Interviewer: The starting design is a 63-residue minibinder against a DUF1893 domain-containing protein from Lachnoclostridium.

The target reads: MVYSMDQKNKVTEKLKEGGYSFVLYKDGEWSTSEKRGIAPIMELLKENKELLRGAYVADKVIGKAAALLLIEGGISYLHAEIISEHAIEVLQNSNIEYEYQELVPYIVNRSGDGMCPMEETVLDVTDTKIAFELLQEKIKKMQAAMQAQNMK

The binder reads: RVEVEDFSPEEQAAYYFWKRNRRSFYSGRAPELVAQSAENERLMAIARELIRRYPFVFDDSFD

The predicted pose of the binder on its target:
Amino acid sequence: MVYSMDQKNKVTEKLKEGGYSFVLYKDGEWSTSEKRGIAPIMELLKENKELLRGAYVADKVIGKAAALLLIEGGISYLHAEIISEHAIEVLQNSNIEYEYQELVPYIVNRSGDGMCPMEETVLDVTDTKIAFELLQEKIKKMQAAMQAQNMK
Amino acid sequence: RVEVEDFSPEEQAAYYFWKRNRRSFYSGRAPELVAQSAENERLMAIARELIRRYPFVFDDSFD
Repeated sequence: MVYSMDQKNKVTEKLKEGGYSFVLYKDGEWSTSEKRGIAPIMELLKENKELLRGAYVADKVIGKAAALLLIEGGISYLHAEIISEHAIEVLQNSNIEYEYQELVPYIVNRSGDGMCPMEETVLDVTDTKIAFELLQEKIKKMQAAMQAQNMK
Repeated sequence: RVEVEDFSPEEQAAYYFWKRNRRSFYSGRAPELVAQSAENERLMAIARELIRRYPFVFDDSFD
């Protein structure tokens, strides 16, 4: 059995368990999250970036934003249930080995009627450090707007 | 703050319709869902309105 195949199966099978939307495996250890989008990746980049280096990752929805952040983290393998063409564009120029179940032109927002805000934020970005800063700023703005909306 | 339990029965049905079909929404297949039945069209319209009014109830970490 090829050793890398075993690790690929581990993360893919783990993603199917429970309500996980993000799973990471490295050196016998797991990191999992039920949070969708880039949140679990952003958290790791801020708080435990070394865990990402060389990791095997599976995730339900990968757009360009998530892809750029995973490249910044230096992961080895990605399995995506849904992946966008924009994400492939940056992944194919990286060292990450990736597989996917479904390819779409771009990630659609939760309403199903427009582009995902994170995908849109990084459409013209290829530098992973710039992407991180732009996405962090976008999240802060969206969180502030949601808090203001709750007050009204 | 508003939670799903505070929604009317019809609004709750729309929420759960959205939740079980999230893959279709994110992959751009919402039009196919609408084409399946008038009930899906109605539930989708309600879900979209709820997302606009109560975005924080729709438990997506995308922000």

How do they sit together?

Designer: The binder gathers around the target loop carrying R110, meeting it with W18, F25 and Y26 from helix 1, R48 and I51 from helix 3, and P55 and F58 from the tail loop. To one side, binder R23 and R29 form salt bridges with target glutamates. To the other, the end of helix 3 and the tail reach target Q149 and N150. These structures are computed rather than measured, as is every verdict on whether a mutation strengthens, weakens or maintains binding.

Interviewer: What happens with D63F, at the tip of the binder's tail?

Designer: It gives a predicted loss. The aspartate only grazes target R110, M118 and M142, and the mutant cannot be placed reliably, so the contacts offer no explanation. The start remains the running best.

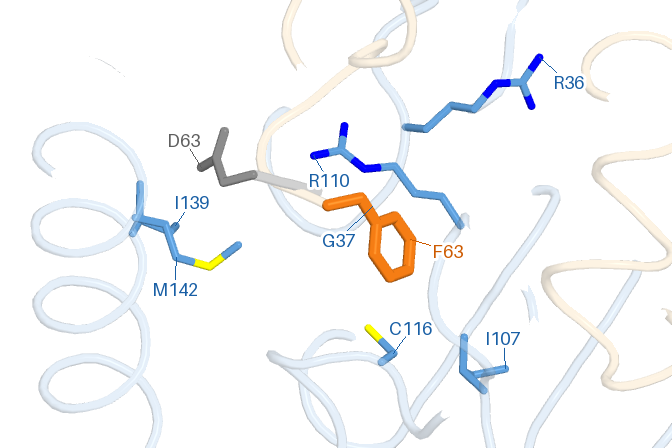
D63F is shown near target R36, R110 and C116, with the old side chain gray, the new one orange and target residues blue. Throughout, dashed lines are the polar contacts of just the one model drawn; the text goes by what most predictions agree on, which may be fewer bonds.

Interviewer: And F25I, in helix 1?

Designer: That brings a large predicted gain and becomes the running best. The phenylalanine rests on target S111 and G112, whereas isoleucine lies against R110. Binder F62 also picks up target M146. The smaller, branched side chain may fit this loop better, letting the tail settle too.

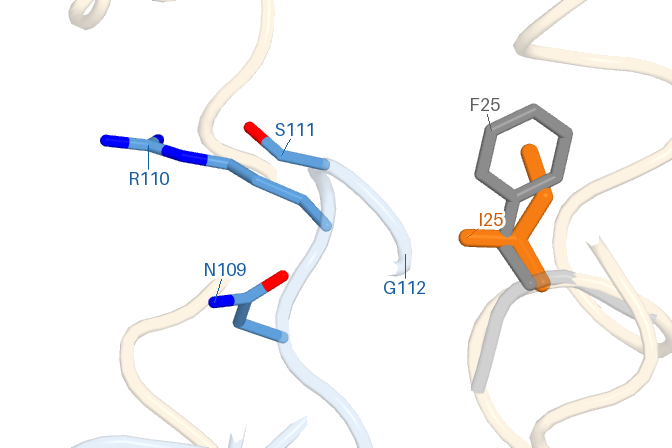
F25I is shown beside target N109, R110, S111 and G112.

Interviewer: With I25 in place, what does S27N do?

Designer: A large predicted loss follows, so serine stays. This helix 1 residue sits against target I82, and with asparagine no dependable bound arrangement emerges. A longer polar group may be hard to accommodate beside that hydrophobic side chain.

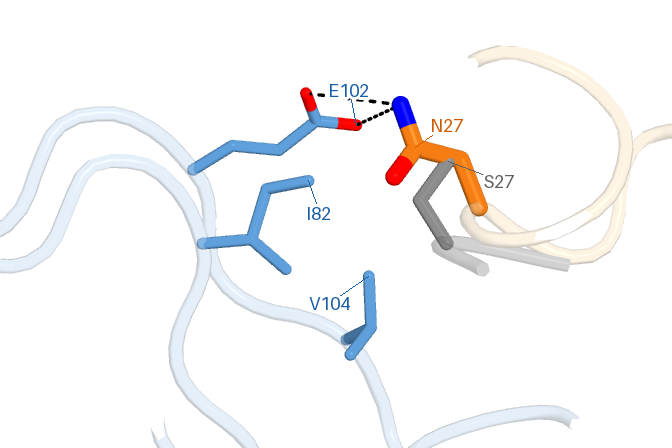
S27N is shown with target I82, E102 and V104.

Interviewer: What about S27H at the same position?

Designer: It too is dropped, with a large predicted loss. Serine's contact with target I82 again gives way to an uncertain placement. Histidine and asparagine differ chemically but are both bigger than serine, which suggests that space is short.

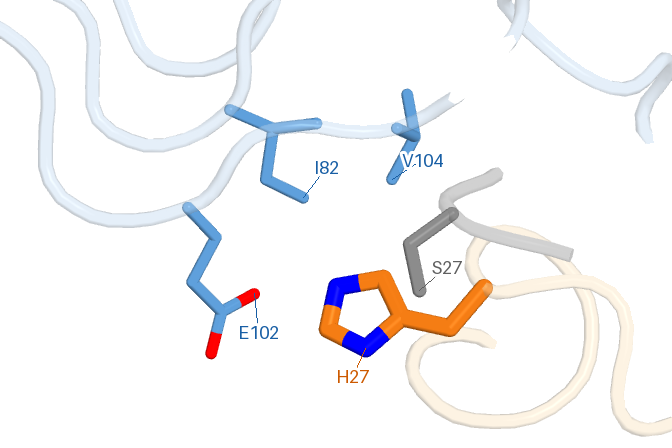
S27H is shown with target I82, E102 and V104.

Interviewer: How do F56L and F62L fare together in the tail?

Designer: Predicted binding is about the same, and neither is kept. Position 56 extends from target M146 to Q147 and N150, while 62 trades target M118, M142, Q143 and M146 for I139. Binder V2 gains a backbone hydrogen bond to target N150, and binder S27 loses its packing. These shifts may offset one another.

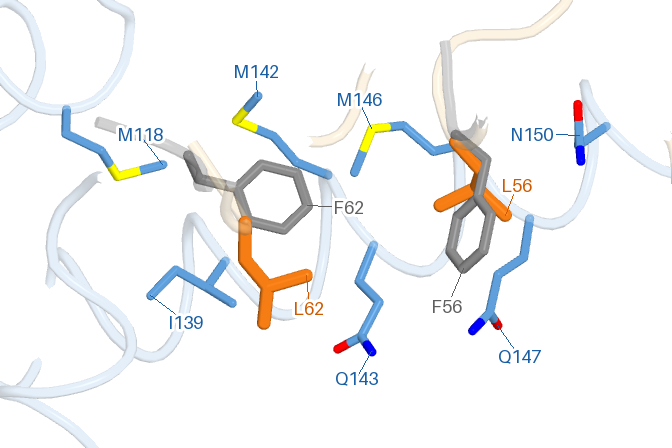
F56L and F62L are shown among target M118, I139, M146 and N150.

Interviewer: Suppose the tail takes F56W and S61G.

Designer: The pair yields a predicted gain and is carried forward. Tryptophan lies against target Q149 and N150, where phenylalanine meets M146. Glycine gives up serine's packing and hydrogen bond with target R36, and binder F62 leaves target M146. A broader ring or a more flexible tail could help, but neither mutation can be credited alone.

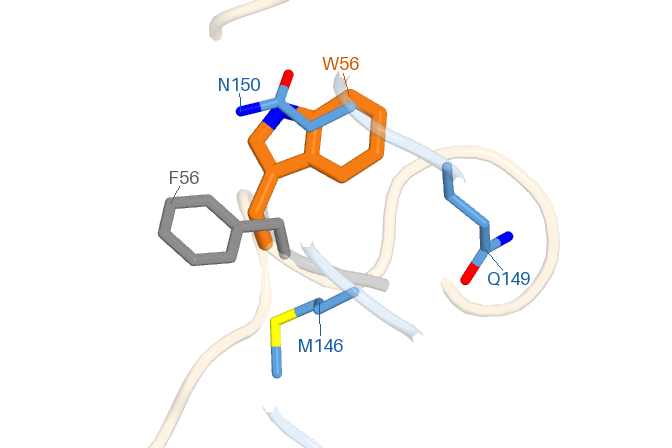
F56W is shown beside target M146, Q149 and N150.

Interviewer: What comes of R23P in helix 1 with P55D in the tail?

Designer: The predicted loss is large, and both are discarded. Arginine forms salt bridges with target E81 and E102, hydrogen-bonds to Q101 and leans on I82, which proline merely brushes. Aspartate 55 keeps the backbone bond to target R110 and adds a salt bridge, but loses Q149, while binder I25 comes off target R110. Proline may disturb the helix, though the two effects cannot be separated.

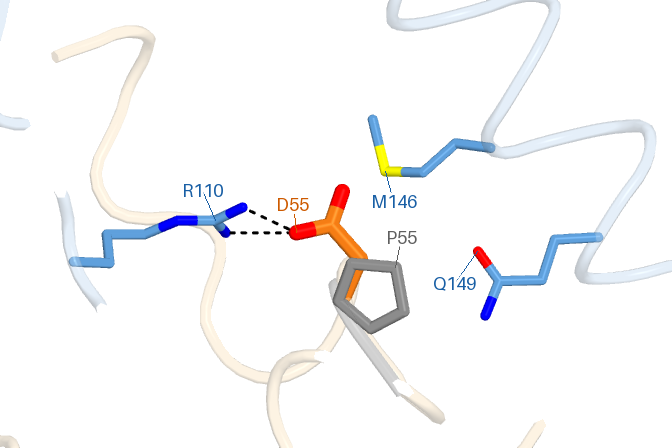
P55D is shown with target R110, M146 and Q149.

Interviewer: And R52V in helix 3, paired with D60E in the tail?

Designer: The prediction is essentially level, so the running best stands. Position 52 bonds to target Q149 through its backbone, which valine does too. Glutamate 60 has no lasting contact, in place of aspartate's packing and salt bridge with target R36, so that bridge appears dispensable here.

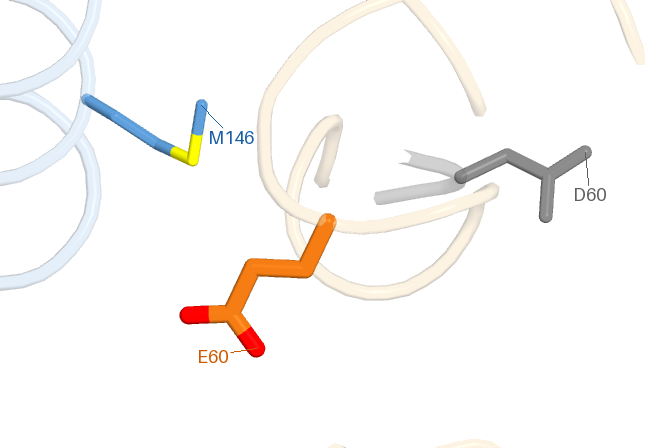
D60E is shown with target M146, the old binder overlaid on the new pose.

Interviewer: Back in helix 1, what about R23L with S27Y?

Designer: That mutant takes a large predicted loss and is set aside. It has no trustworthy placement to compare with the old one, where binder R23 makes its salt bridges and S27 lies lightly by target I82. Tyrosine fits the idea of crowding at 27, but leucine may contribute.

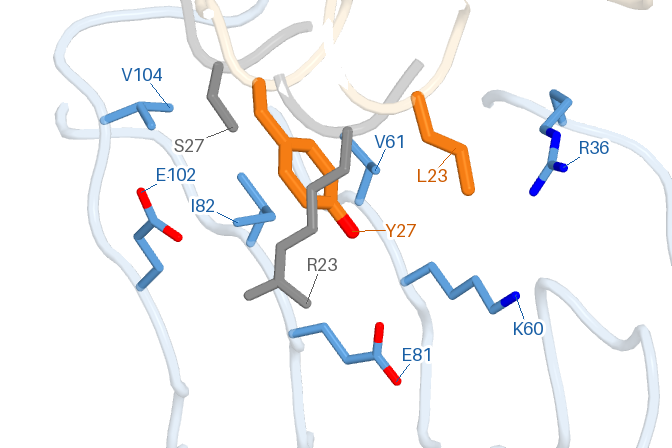
R23L and S27Y are shown near target R36, E81, I82 and E102.

Interviewer: What does D59L do in the tail?

Designer: It causes a large predicted loss, so D59 stays. The aspartate hardly meets target R110, and the mutant's position is unresolved, so contacts don't explain the result. Perhaps aspartate supports the tail's own shape.

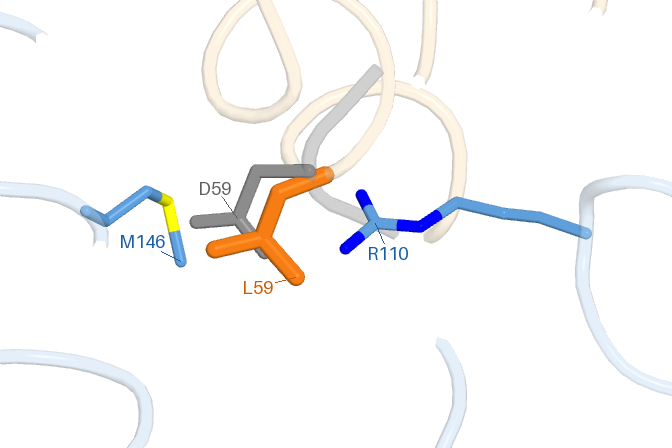
D59L is shown with target R110 and M146, the mutant overlaid on the earlier design's pose.

Interviewer: How about reversing a charge with R23D?

Designer: This is a predicted gain, and the new running best. Arginine's contacts with target E81, I82, Q101 and E102 give way to a salt bridge with target R36. Binder D60 swaps its own bridge for hydrogen bonds to the backbone of target R36 and G37, and binder Y26 reaches target V61. The arginine is evidently replaceable, so its removal alone seems unlikely to explain the losses in the two earlier pairs.

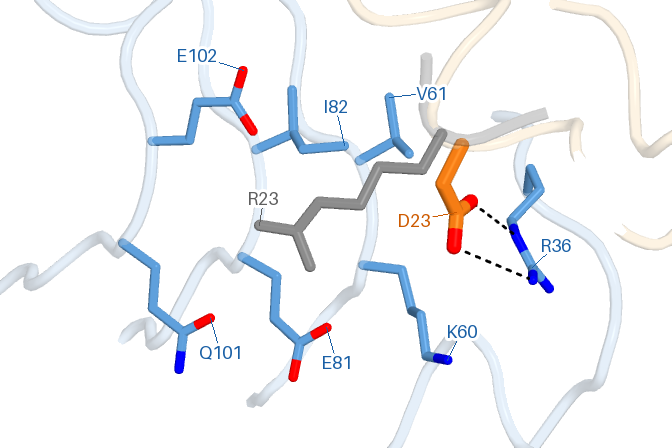
R23D is shown among target R36, E81, I82, Q101 and E102.

Interviewer: And next door, R22F?

Designer: The result is a predicted loss, so arginine remains. Both side chains lie against target R36, and phenylalanine removes a close pairing of positive charges. However, binder D23 now sits near the like-charged target E81, and binder D60 loses its bonds to target R36 and G37. Those costs may outweigh the relief.

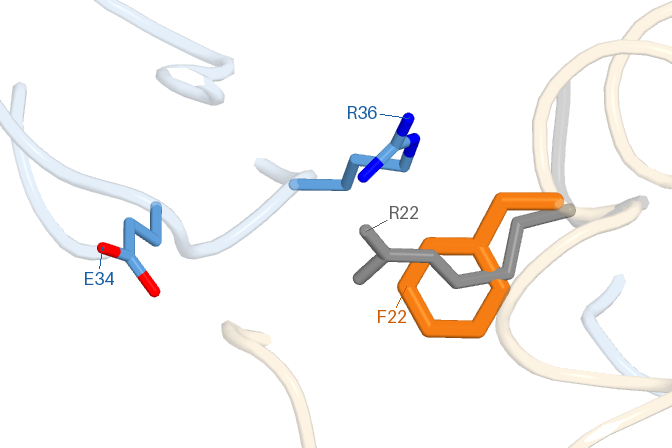
R22F is shown beside target E34 and R36.

Interviewer: What of R29K, in helix 2?

Designer: Predicted binding hardly moves, and R29 is retained. Lysine makes the same salt bridge with target E102, suggesting that either positive side chain serves.

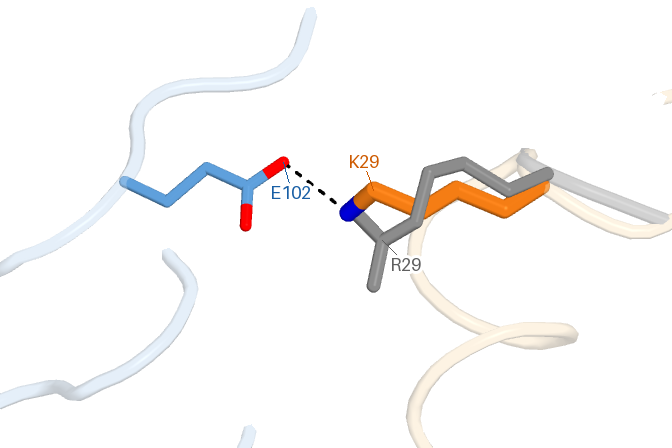
R29K is shown with target E102.

Interviewer: Returning to the tail, how does G61Y do?

Designer: It comes out even in the predictions, so glycine stays. Glycine's backbone bonds to target I38 and A39, whereas tyrosine rests on target P117, M118 and M142. Binder D60 also loses backbone bonds to target R36 and G37. New packing seems to balance lost hydrogen bonding.

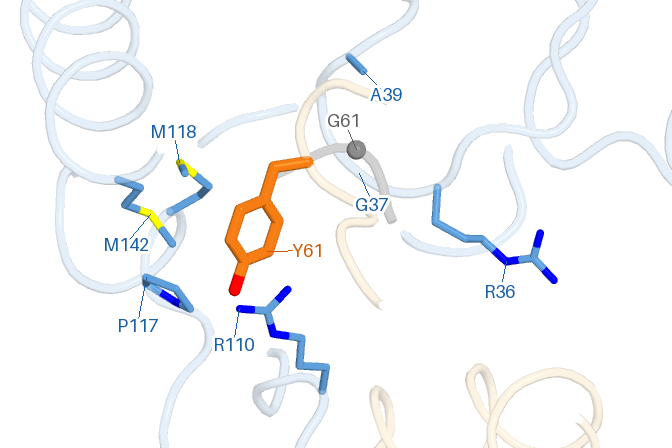
G61Y is shown among target A39, P117, M118 and M142.

Interviewer: And W56A?

Designer: There is no clear predicted gain or loss, and W56 carries on. Alanine touches target M146 and N150 instead of Q149 and N150. Meanwhile binder V2 hydrogen-bonds to target N150, and binder D6 pairs with target K152. The big ring looks optional, possibly because the binder's N-terminal end compensates.

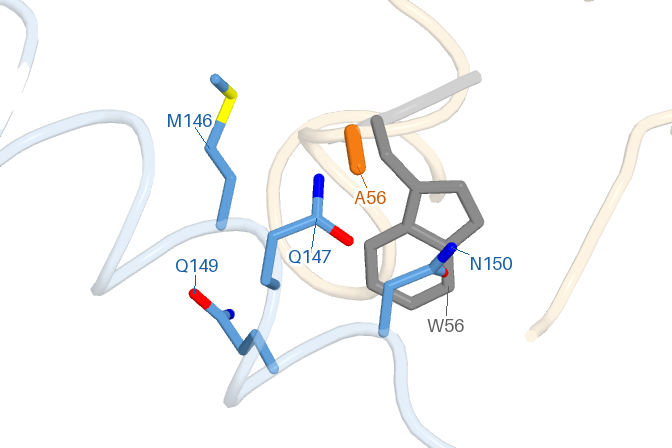
W56A is shown beside target M146, Q147, Q149 and N150.

Interviewer: What happens when F62Y accompanies D63F?

Designer: Together they deliver a predicted gain and join the running best. Tyrosine keeps the packing on target A39, M118 and I139 and now hydrogen-bonds to Q143. Where aspartate 63 only skims the surface, phenylalanine nestles against target R36, G37, V61, I107 and C116, its backbone bonding to that of R110. Binder D60 loses its hydrogen bonds to target R36 and G37. Since D63F alone is a predicted loss on the starting design, its effect may depend on Y62 or the intervening mutations.

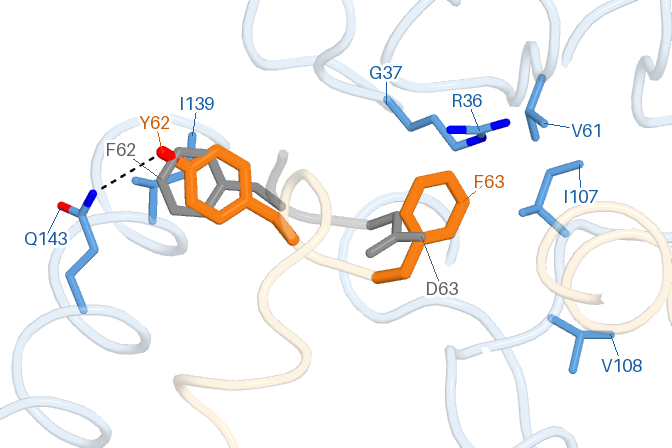
F62Y and D63F are shown among target R36, V61, I107, I139 and Q143.

Interviewer: How does S27F in helix 1 fare with R52N in helix 3?

Designer: A large predicted loss rules the pair out. Position 27 still meets target I82, and 52 keeps its backbone bond to target Q149. Binder F63 adds a bond to target R110, but binder Y26 leaves target V61. Bulk at 27 is the likelier cause given the other mutants there, though it isn't isolated.

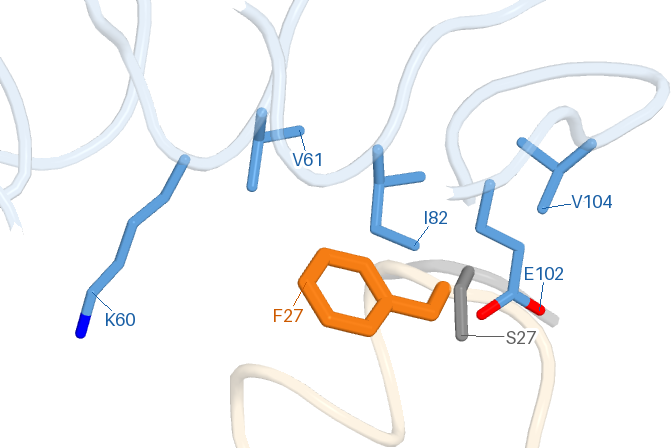
S27F is shown near target V61, I82, E102 and V104.

Interviewer: And M44Y, in helix 3?

Designer: That is a predicted loss, so methionine stays. It scarcely reaches target R110 and S111, while tyrosine hydrogen-bonds to the S111 backbone. Binder R48 gains a salt bridge with target D113 but stops packing against S111, and binder I25 loses target R110. The added polar contacts may not repay the lost packing.

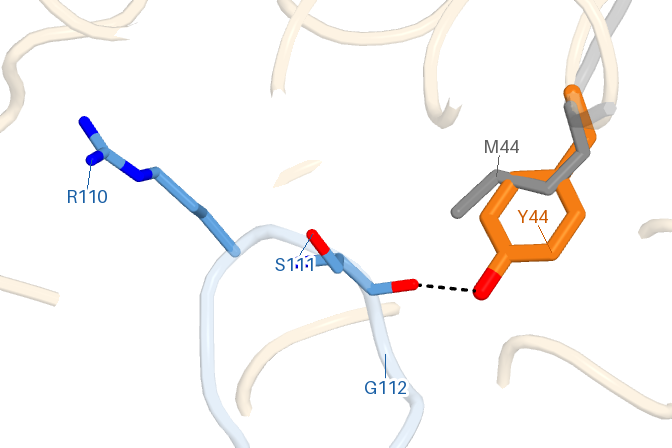
M44Y is shown beside target R110, S111 and G112.

Interviewer: Which design is best overall?

Designer: The one carrying R23D, F25I, F56W, S61G, F62Y and D63F. It shows a large predicted gain over the start, and its interface is modelled with confidence.

Its sequence is: RVEVEDFSPEEQAAYYFWKRNRDSIYSGRAPELVAQSAENERLMAIARELIRRYPWVFDDGYF

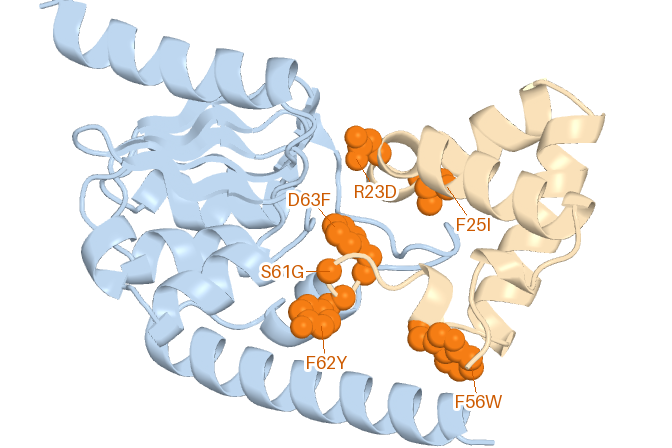
The whole final complex is shown with the target pale blue, the binder pale orange and side chains that differ from the start as orange spheres.

Interviewer: So what does this target want from a binder?

Designer: The predictions favor enclosing target R110, with binder W18, I25, Y26 and I51 packed around it and the backbones of P55, F58 and F63 bonding to it. Several of those positions are never varied. The clearest evidence is for branched, hydrophobic isoleucine over phenylalanine at 25. On the same helix, they favor aspartate at 23, facing target R36, and a small serine at 27, against target I82. In the tail, they favor the aromatic pair Y62 and F63, covering hydrophobic surface around target M118, I139, V61 and I107.

There is latitude elsewhere on the binder: 29 takes either arginine or lysine, 56 tryptophan or alanine, and 61 glycine or tyrosine. The predictions argue against enlarging 27, putting leucine at 59, phenylalanine at 22 or tyrosine at 44, and combining R23P with P55D. An added hydrogen bond or a relieved charge clash has to be weighed against the contacts that its neighbours lose.